Substitutions in an antibody Fv against PilP

The target is the pilus assembly protein PilP from Rhodobacterales, or possibly one domain of it. Its site combines strands, loops and a short stretch of helix.

Target sequence: MPKTPADIATDRNALKSGETALLGTVTRPDTRIALVRHPSGRISRLSLGDRLDGNTVTAIGDGELHLTRNGKTTTLSLPKG

Starting Fv: VH: EVQLVQSGAEVKKPGASVKVSCKASGYDFDEYAIYWVRQAPGQGLEWIGEIIIIIDKTNFNEKFKSRATLTVDTSTSTAYLELSSLRSEDTAVYYCARSPRTGYWGQGTLVTVSS VL: DIQMTQSPSSLSASVGDRVTITCKASQNIYSRLAWFQQKPGKAPKGLIRSASILASGVPSRFSGSGSGTDFTLTISSLQPEDFATYYCQQYYSTPYTFGQGTKVEIK

A model of the two together, with the target as the first chain:
């Protein structure tokens, strides 16, 4: 069951469907970066304050990416298996 | 304009190795993984593996894992597939593609393995 | 490995026909499915990603639907340039397997 044919609806639902995936986190003394693969296949680096699928990155931990939209928090974790 | 340009056709004997190149242009090279796919004459498409360039991680179809190596040269935006211990059933057109959701494929490289 | 089974393996059709090709996955792949078109002697061309999202420049007569395990590619009015072989591919888990292909022939 596809969510919608429109890119906007697909982008907004990509976190729920698991299409947007956390590939890893990089933690250094002065740097925290999350690496994500978007539904299009594009891989990008995210830092605190960056936008992802209409969400704002609010925290980056070991293997976790925390996102907030309209007061609601979503957490992406590294894929199991 | 996104382009993937592959090296030319190869003729090899059984037991040899082949290295196929795939030069990418028109986008930031590490932003997408590179797939490798092959197609034997008259047959369907067979996924060989991918390289996720930004983290230097490869995933292989287990069929090829012992004989295939995927590498990149980021300074030239070029991906490579090396396949060793060639047999006649490895005769195929080998494609690189920008993985996995896009329509950007290389033109293909025919590798012929003749006994 | 996830098996992708296409139906039919081949079909004959006339210009203007509505053509439907199905692809079944051996397990839930959600919407992580792409469709490709390949003409003889050419590299495959991406038509659809995420089961239903058309690639740039693909004519609107092409559409995709489905989720989970059952997927459909539809060509609403077949054109002369649409005679080709069509493949589905899952990209849910590696290896990213293809269906065996569906050859669409004239007549």

Numbering runs sequentially along each chain and follows no antibody scheme. Each variant is compared with the parent, the best design up to that point. All structures and binding changes here are a computational model's predictions, not observations.

1. Does light S50R make a better or a worse binder? A worse one, by prediction, so the parent stays. Light Ser50 in CDR-L2 hydrogen-bonds to target Glu19. Arginine could in principle pair with that acid, but the variant cannot be placed reliably on the target. The long side chain may not fit where serine does.

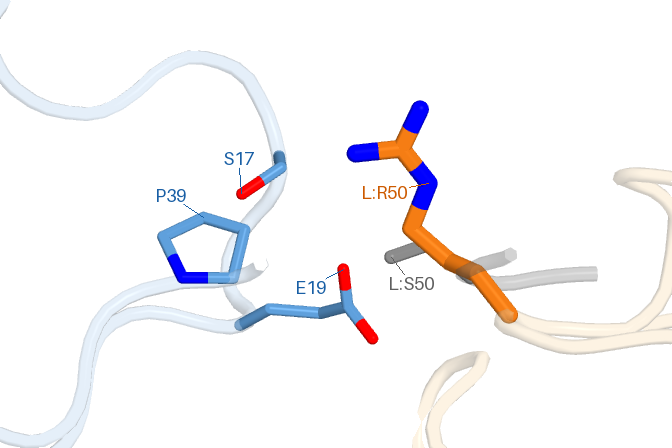
Light S50R, with the old side chain gray, the new one orange, and target Ser17, Glu19 and Pro39 blue. The close-ups each come from a single predicted structure, whose polar contacts are dashed; a bond that most other predictions lack is treated as absent in the text.

2. Does heavy S99D damage the interface? No, binding is predicted to hold about level, and the parent stays. Heavy Ser99 in CDR-H3 only grazes target Gly41, whereas aspartate forms a salt bridge with target Arg37. Heavy Arg101 meanwhile loses its packing against target Pro39, which may offset the gain.

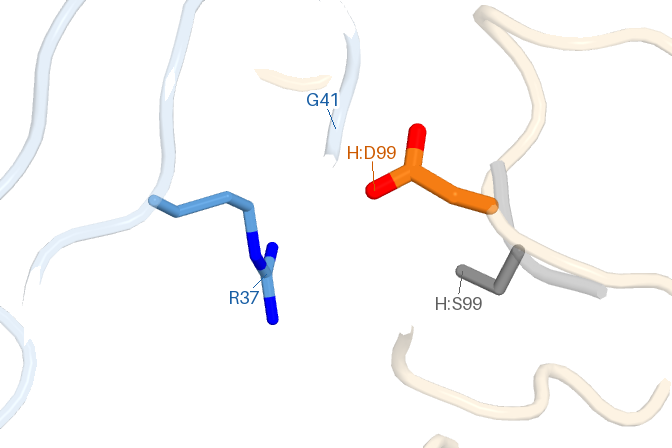
Heavy S99D with target Arg37 and Gly41.

3. Should I prioritize light S52D? There is no particular reason to: predicted binding is about the same, and it is not kept. Neither serine nor aspartate at this CDR-L2 position makes a lasting target contact, so the added charge appears to have no partner.

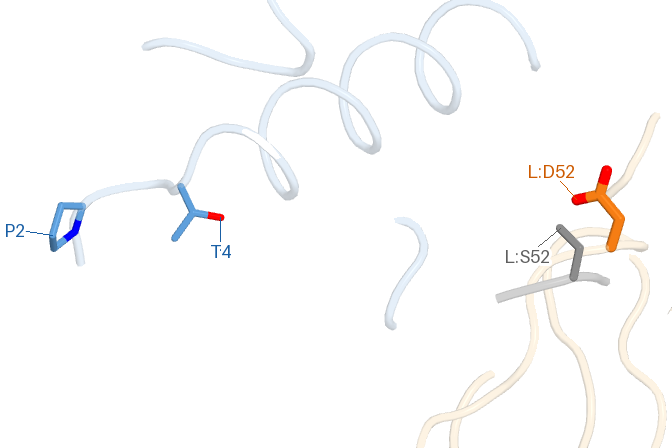
Light S52D with target Pro2 and Thr4.

4. Where does light R32A stand relative to the parent? About level in modelled binding, so arginine stays. Light Arg32 in CDR-L1 hydrogen-bonds to the backbone of target Gly18 and rests against target Gly18 and Glu19. Alanine keeps only the Glu19 contact. Other residues may compensate, as light Tyr30 now meets target Gly18 and light Tyr96 hydrogen-bonds to target Arg37.

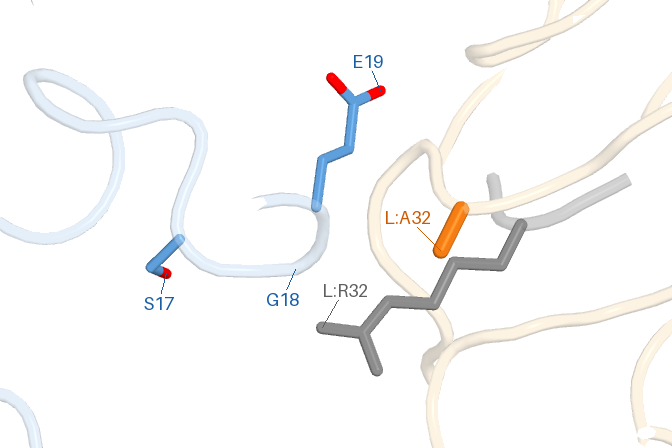
Light R32A with target Ser17, Gly18 and Glu19.

5. Is the binder better or worse with heavy P100S? It is predicted to be better and becomes the parent. The contacts do not explain this: neither residue steadily touches the target, heavy Glu31 loses its salt bridge with target Arg42, and heavy Arg101 comes off target Pro39. Removing a rigid proline may let CDR-H3 settle more comfortably.

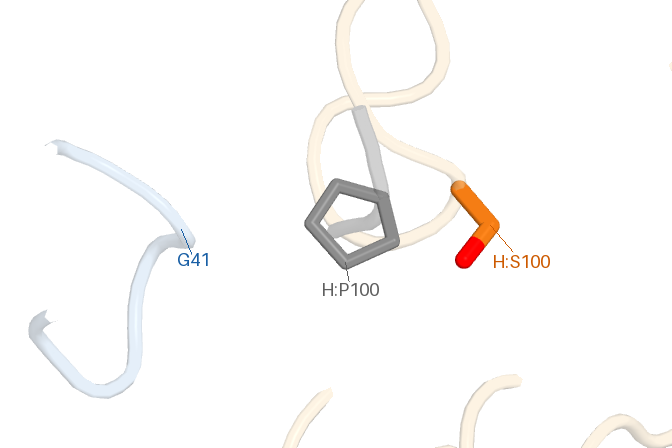
Heavy P100S with target Gly41.

6. Would heavy I52P/R101K harm the interface? Yes, predicted binding suffers greatly, and the pair is dropped. In the parent, heavy Ile52 brushes target Leu23, Arg37 and Ile43, while heavy Arg101 lies against target Ser40 and Gly41. The variant has no dependable placement. Proline could distort CDR-H2, and lysine lacks arginine's broad, flat tip, but their effects cannot be separated.

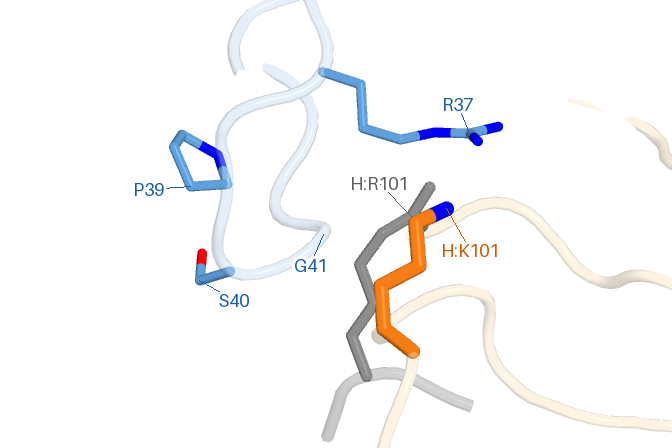
Heavy R101K with target Arg37, Pro39, Ser40 and Gly41.

7. Does heavy E31L/light Y91D deserve priority? No, computed binding falls, and the parent stays. Heavy Leu31 preserves glutamate's packing against target Arg42 and its backbone hydrogen bond with target Ile43. Light Asp91 loses tyrosine's faint contact with target Glu19, possibly through repulsion between acids. The Fv also shifts: heavy Ile54 and Arg101 gain backbone-mediated hydrogen bonds with target Arg45 and Glu19 respectively, but heavy Asp30 loses its salt bridge to target Arg45, and heavy Arg101 leaves target Ser40. Either substitution could be responsible.

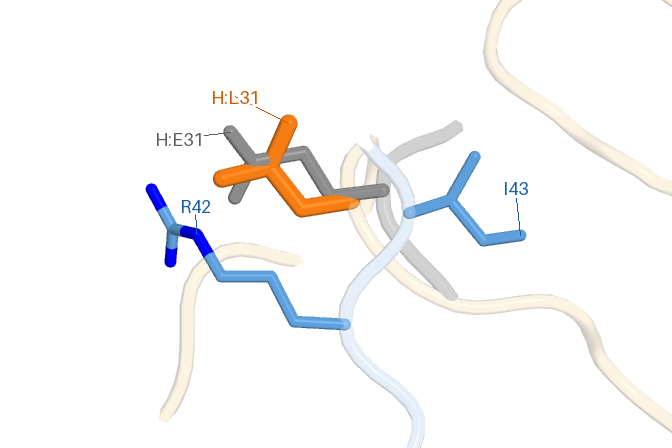
Heavy E31L with target Arg42 and Ile43.

8. How does heavy E50N/I55M compare with the parent? It comes out ahead in predicted binding, and both substitutions carry forward. In CDR-H2, heavy Asn50 gives up glutamate's salt bridge with target Arg37. Heavy Met55 reaches both Leu23 and Leu35 on the target's strands, where isoleucine meets only Leu35. Heavy Arg101 also gains a hydrogen bond to the backbone of target Pro39. Flexible methionine plausibly covers the hydrophobic patch better, though neither substitution is tested alone.

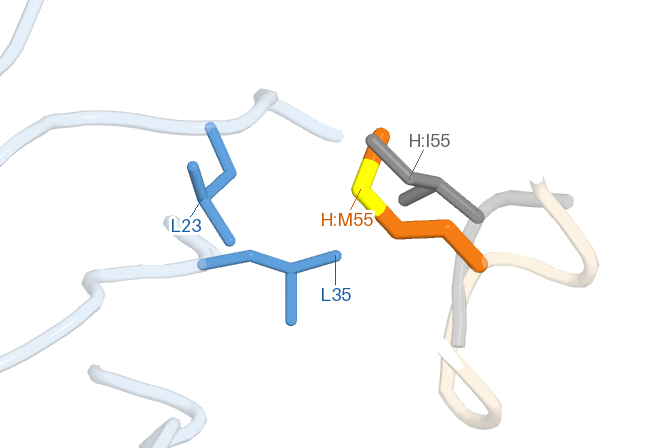
Heavy I55M with target Leu23 and Leu35.

9. Does light Y96Q improve or weaken the binder? Neither, as predicted binding stays comparable, and tyrosine remains. Light Tyr96 in CDR-L3 only skims target Arg37, and glutamine finds no stable contact. Heavy Arg101 also stops pressing on target Gly41. Both contacts seem to matter little here.

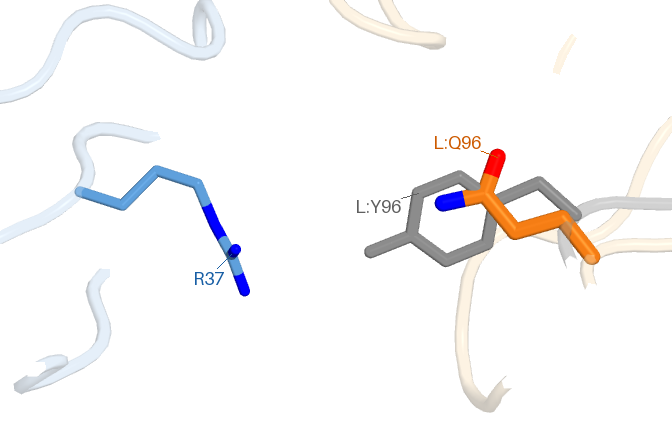
Light Y96Q with target Arg37.

10. Is heavy R101H damaging to the interface? Yes, binding is expected to suffer, so arginine stays. Histidine removes the like-charge pairing with target Arg37, packs against that residue, and keeps the hydrogen bond to the backbone of target Pro39. However, it loses arginine's packing against target Ser40 and Gly41, and the Fv moves. Despite some new contacts, heavy Ile54, heavy Met55 and light Arg32 lose their packing against target Arg45, Leu23 and Glu19 respectively, and light Arg32 now brings its own positive charge near target Arg37. These costs probably outweigh the relief.

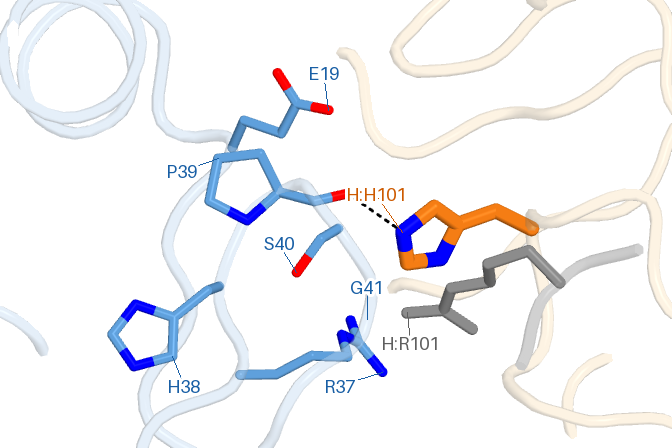
Heavy R101H with target Arg37, Pro39, Ser40 and Gly41 among the residues drawn.

11. Should I prioritize heavy S99D on the current parent? Yes, predicted binding rises, and this variant becomes the parent. The contacts give no clear reason: serine and aspartate both just brush target Ser40 and Gly41, and heavy Arg101 loses its hydrogen bond to target Pro39. The same substitution is neutral in variant 2, so its surroundings appear to matter. With heavy Glu50 gone, an acid may be more useful facing this arginine-rich site.

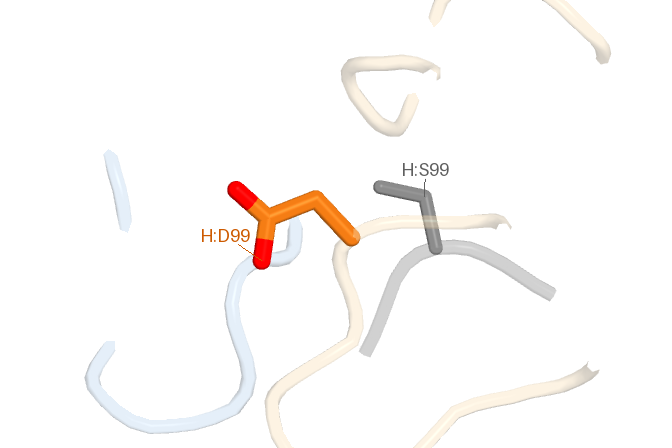
Heavy S99D, with no target residue close enough to draw.

12. Where does light S50N place against the parent? Behind it in modelled binding, so serine is retained. Asparagine still touches target Glu19 but loses serine's hydrogen bond to it. Together with variant 1, this suggests that a small hydroxyl suits the position better than a longer polar side chain.

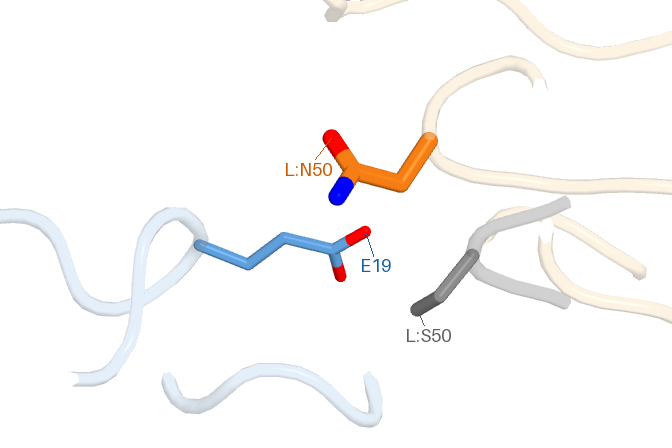
Light S50N with target Glu19.

13. Does heavy Y32N/S100L give a better or a worse binder? A far worse one, by prediction, and it is set aside. The ring of heavy Tyr32 in CDR-H1 lies against target Gly41 and Arg42, which the smaller asparagine hardly reaches. Heavy Leu100 loses serine's slight contact with target Ser40 and Gly41. Heavy Asp99 gains packing against target Gly41, but heavy Glu31 comes off target Arg42. The missing ring is a plausible cause, although leucine may contribute.

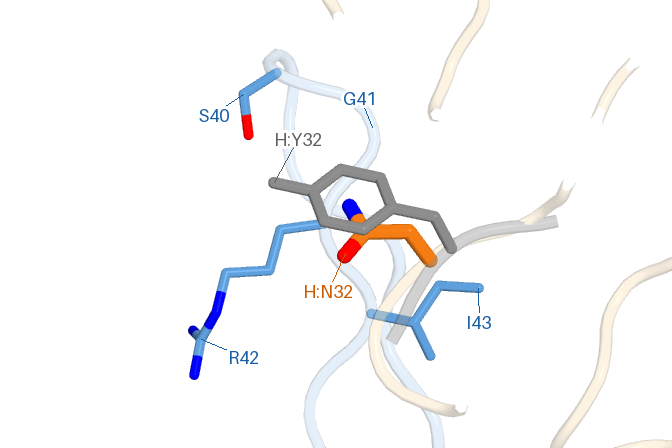
Heavy Y32N with target Ser40, Gly41, Arg42 and Ile43.

14. Does heavy Y32G/light Y92I hurt the interface? Yes, computed binding drops sharply, and the parent stays. Glycine removes the ring that covers target Gly41 and Arg42. Light Tyr92 in CDR-L3 hydrogen-bonds to target Thr4 and rests against target Thr4 and Ala6, and isoleucine offers neither its hydroxyl nor its ring. Either loss could matter, and the variant's placement is too uncertain to show new contacts.

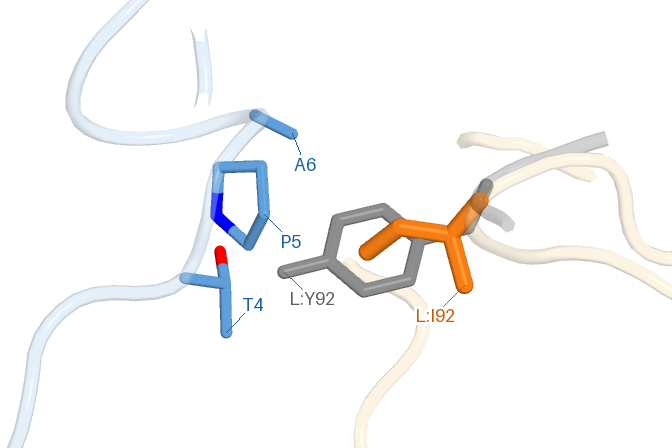
Light Y92I, laid onto the parent's pose, with target Thr4, Pro5 and Ala6.

15. Is light Y30H worth prioritizing? Not especially, since predicted binding is essentially unchanged, and tyrosine stays. Light Tyr30 in CDR-L1 hydrogen-bonds to Asp7 in the target's helix, while histidine makes no consistent contact. That bond seems to contribute little.

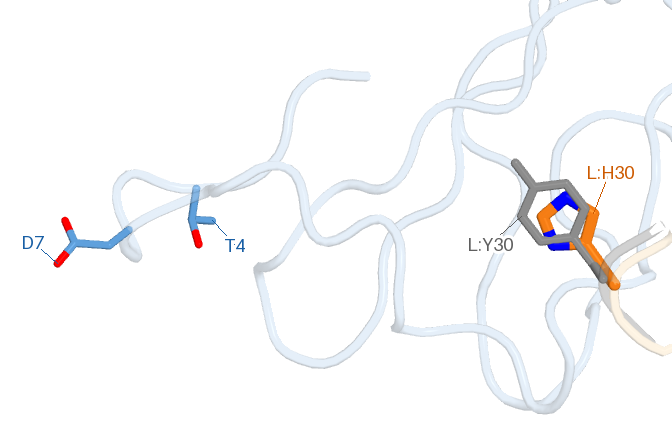
Light Y30H with target Thr4 and Asp7.

The best design is variant 11, which carries heavy E50N/I55M/S99D/P100S and an unchanged light chain. It is predicted to bind far better than the start, with moderate confidence in its modelled interface.

Final Fv: VH: EVQLVQSGAEVKKPGASVKVSCKASGYDFDEYAIYWVRQAPGQGLEWIGNIIIIMDKTNFNEKFKSRATLTVDTSTSTAYLELSSLRSEDTAVYYCARDSRTGYWGQGTLVTVSS VL: DIQMTQSPSSLSASVGDRVTITCKASQNIYSRLAWFQQKPGKAPKGLIRSASILASGVPSRFSGSGSGTDFTLTISSLQPEDFATYYCQQYYSTPYTFGQGTKVEIK

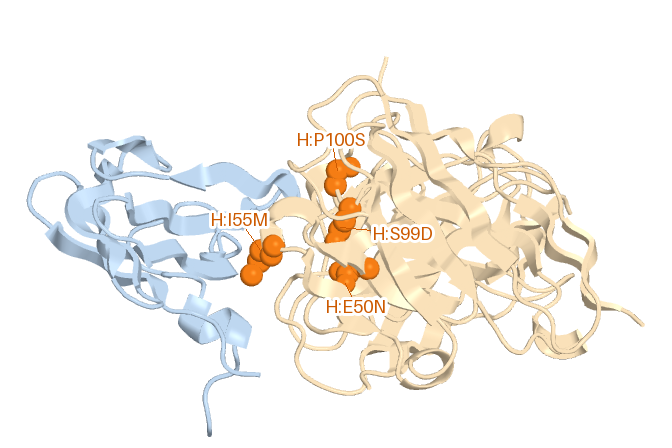
The final complex, with the target pale blue, the binder pale orange, and side chains that differ from the start as orange spheres.

What does this target want from a binder? Along its strands, the predictions favor hydrophobic heavy Ile54 and Met55 over the patch formed by target Leu23 and Leu35, with acidic heavy Asp30 beside target Arg45. Heavy Glu31 pairs backbone to backbone with target Ile43, and aromatic heavy Tyr32 covers target Gly41 and Arg42. In CDR-H3, they favor heavy Ser100 over proline, Arg101 against target Ser40, and Asp99 once the other retained substitutions are present. On the light chain, they favor small Ser50 at target Glu19, with Tyr91 also bonding to that acid and Tyr92 reaching target Thr4 and Ala6.

The predictions argue against enlarging light Ser50, replacing heavy Arg101, or making the tested pairs that remove heavy Tyr32 or light Tyr91 or Tyr92. Salt bridges alone are a poor guide here, since two predicted improvements each give one up.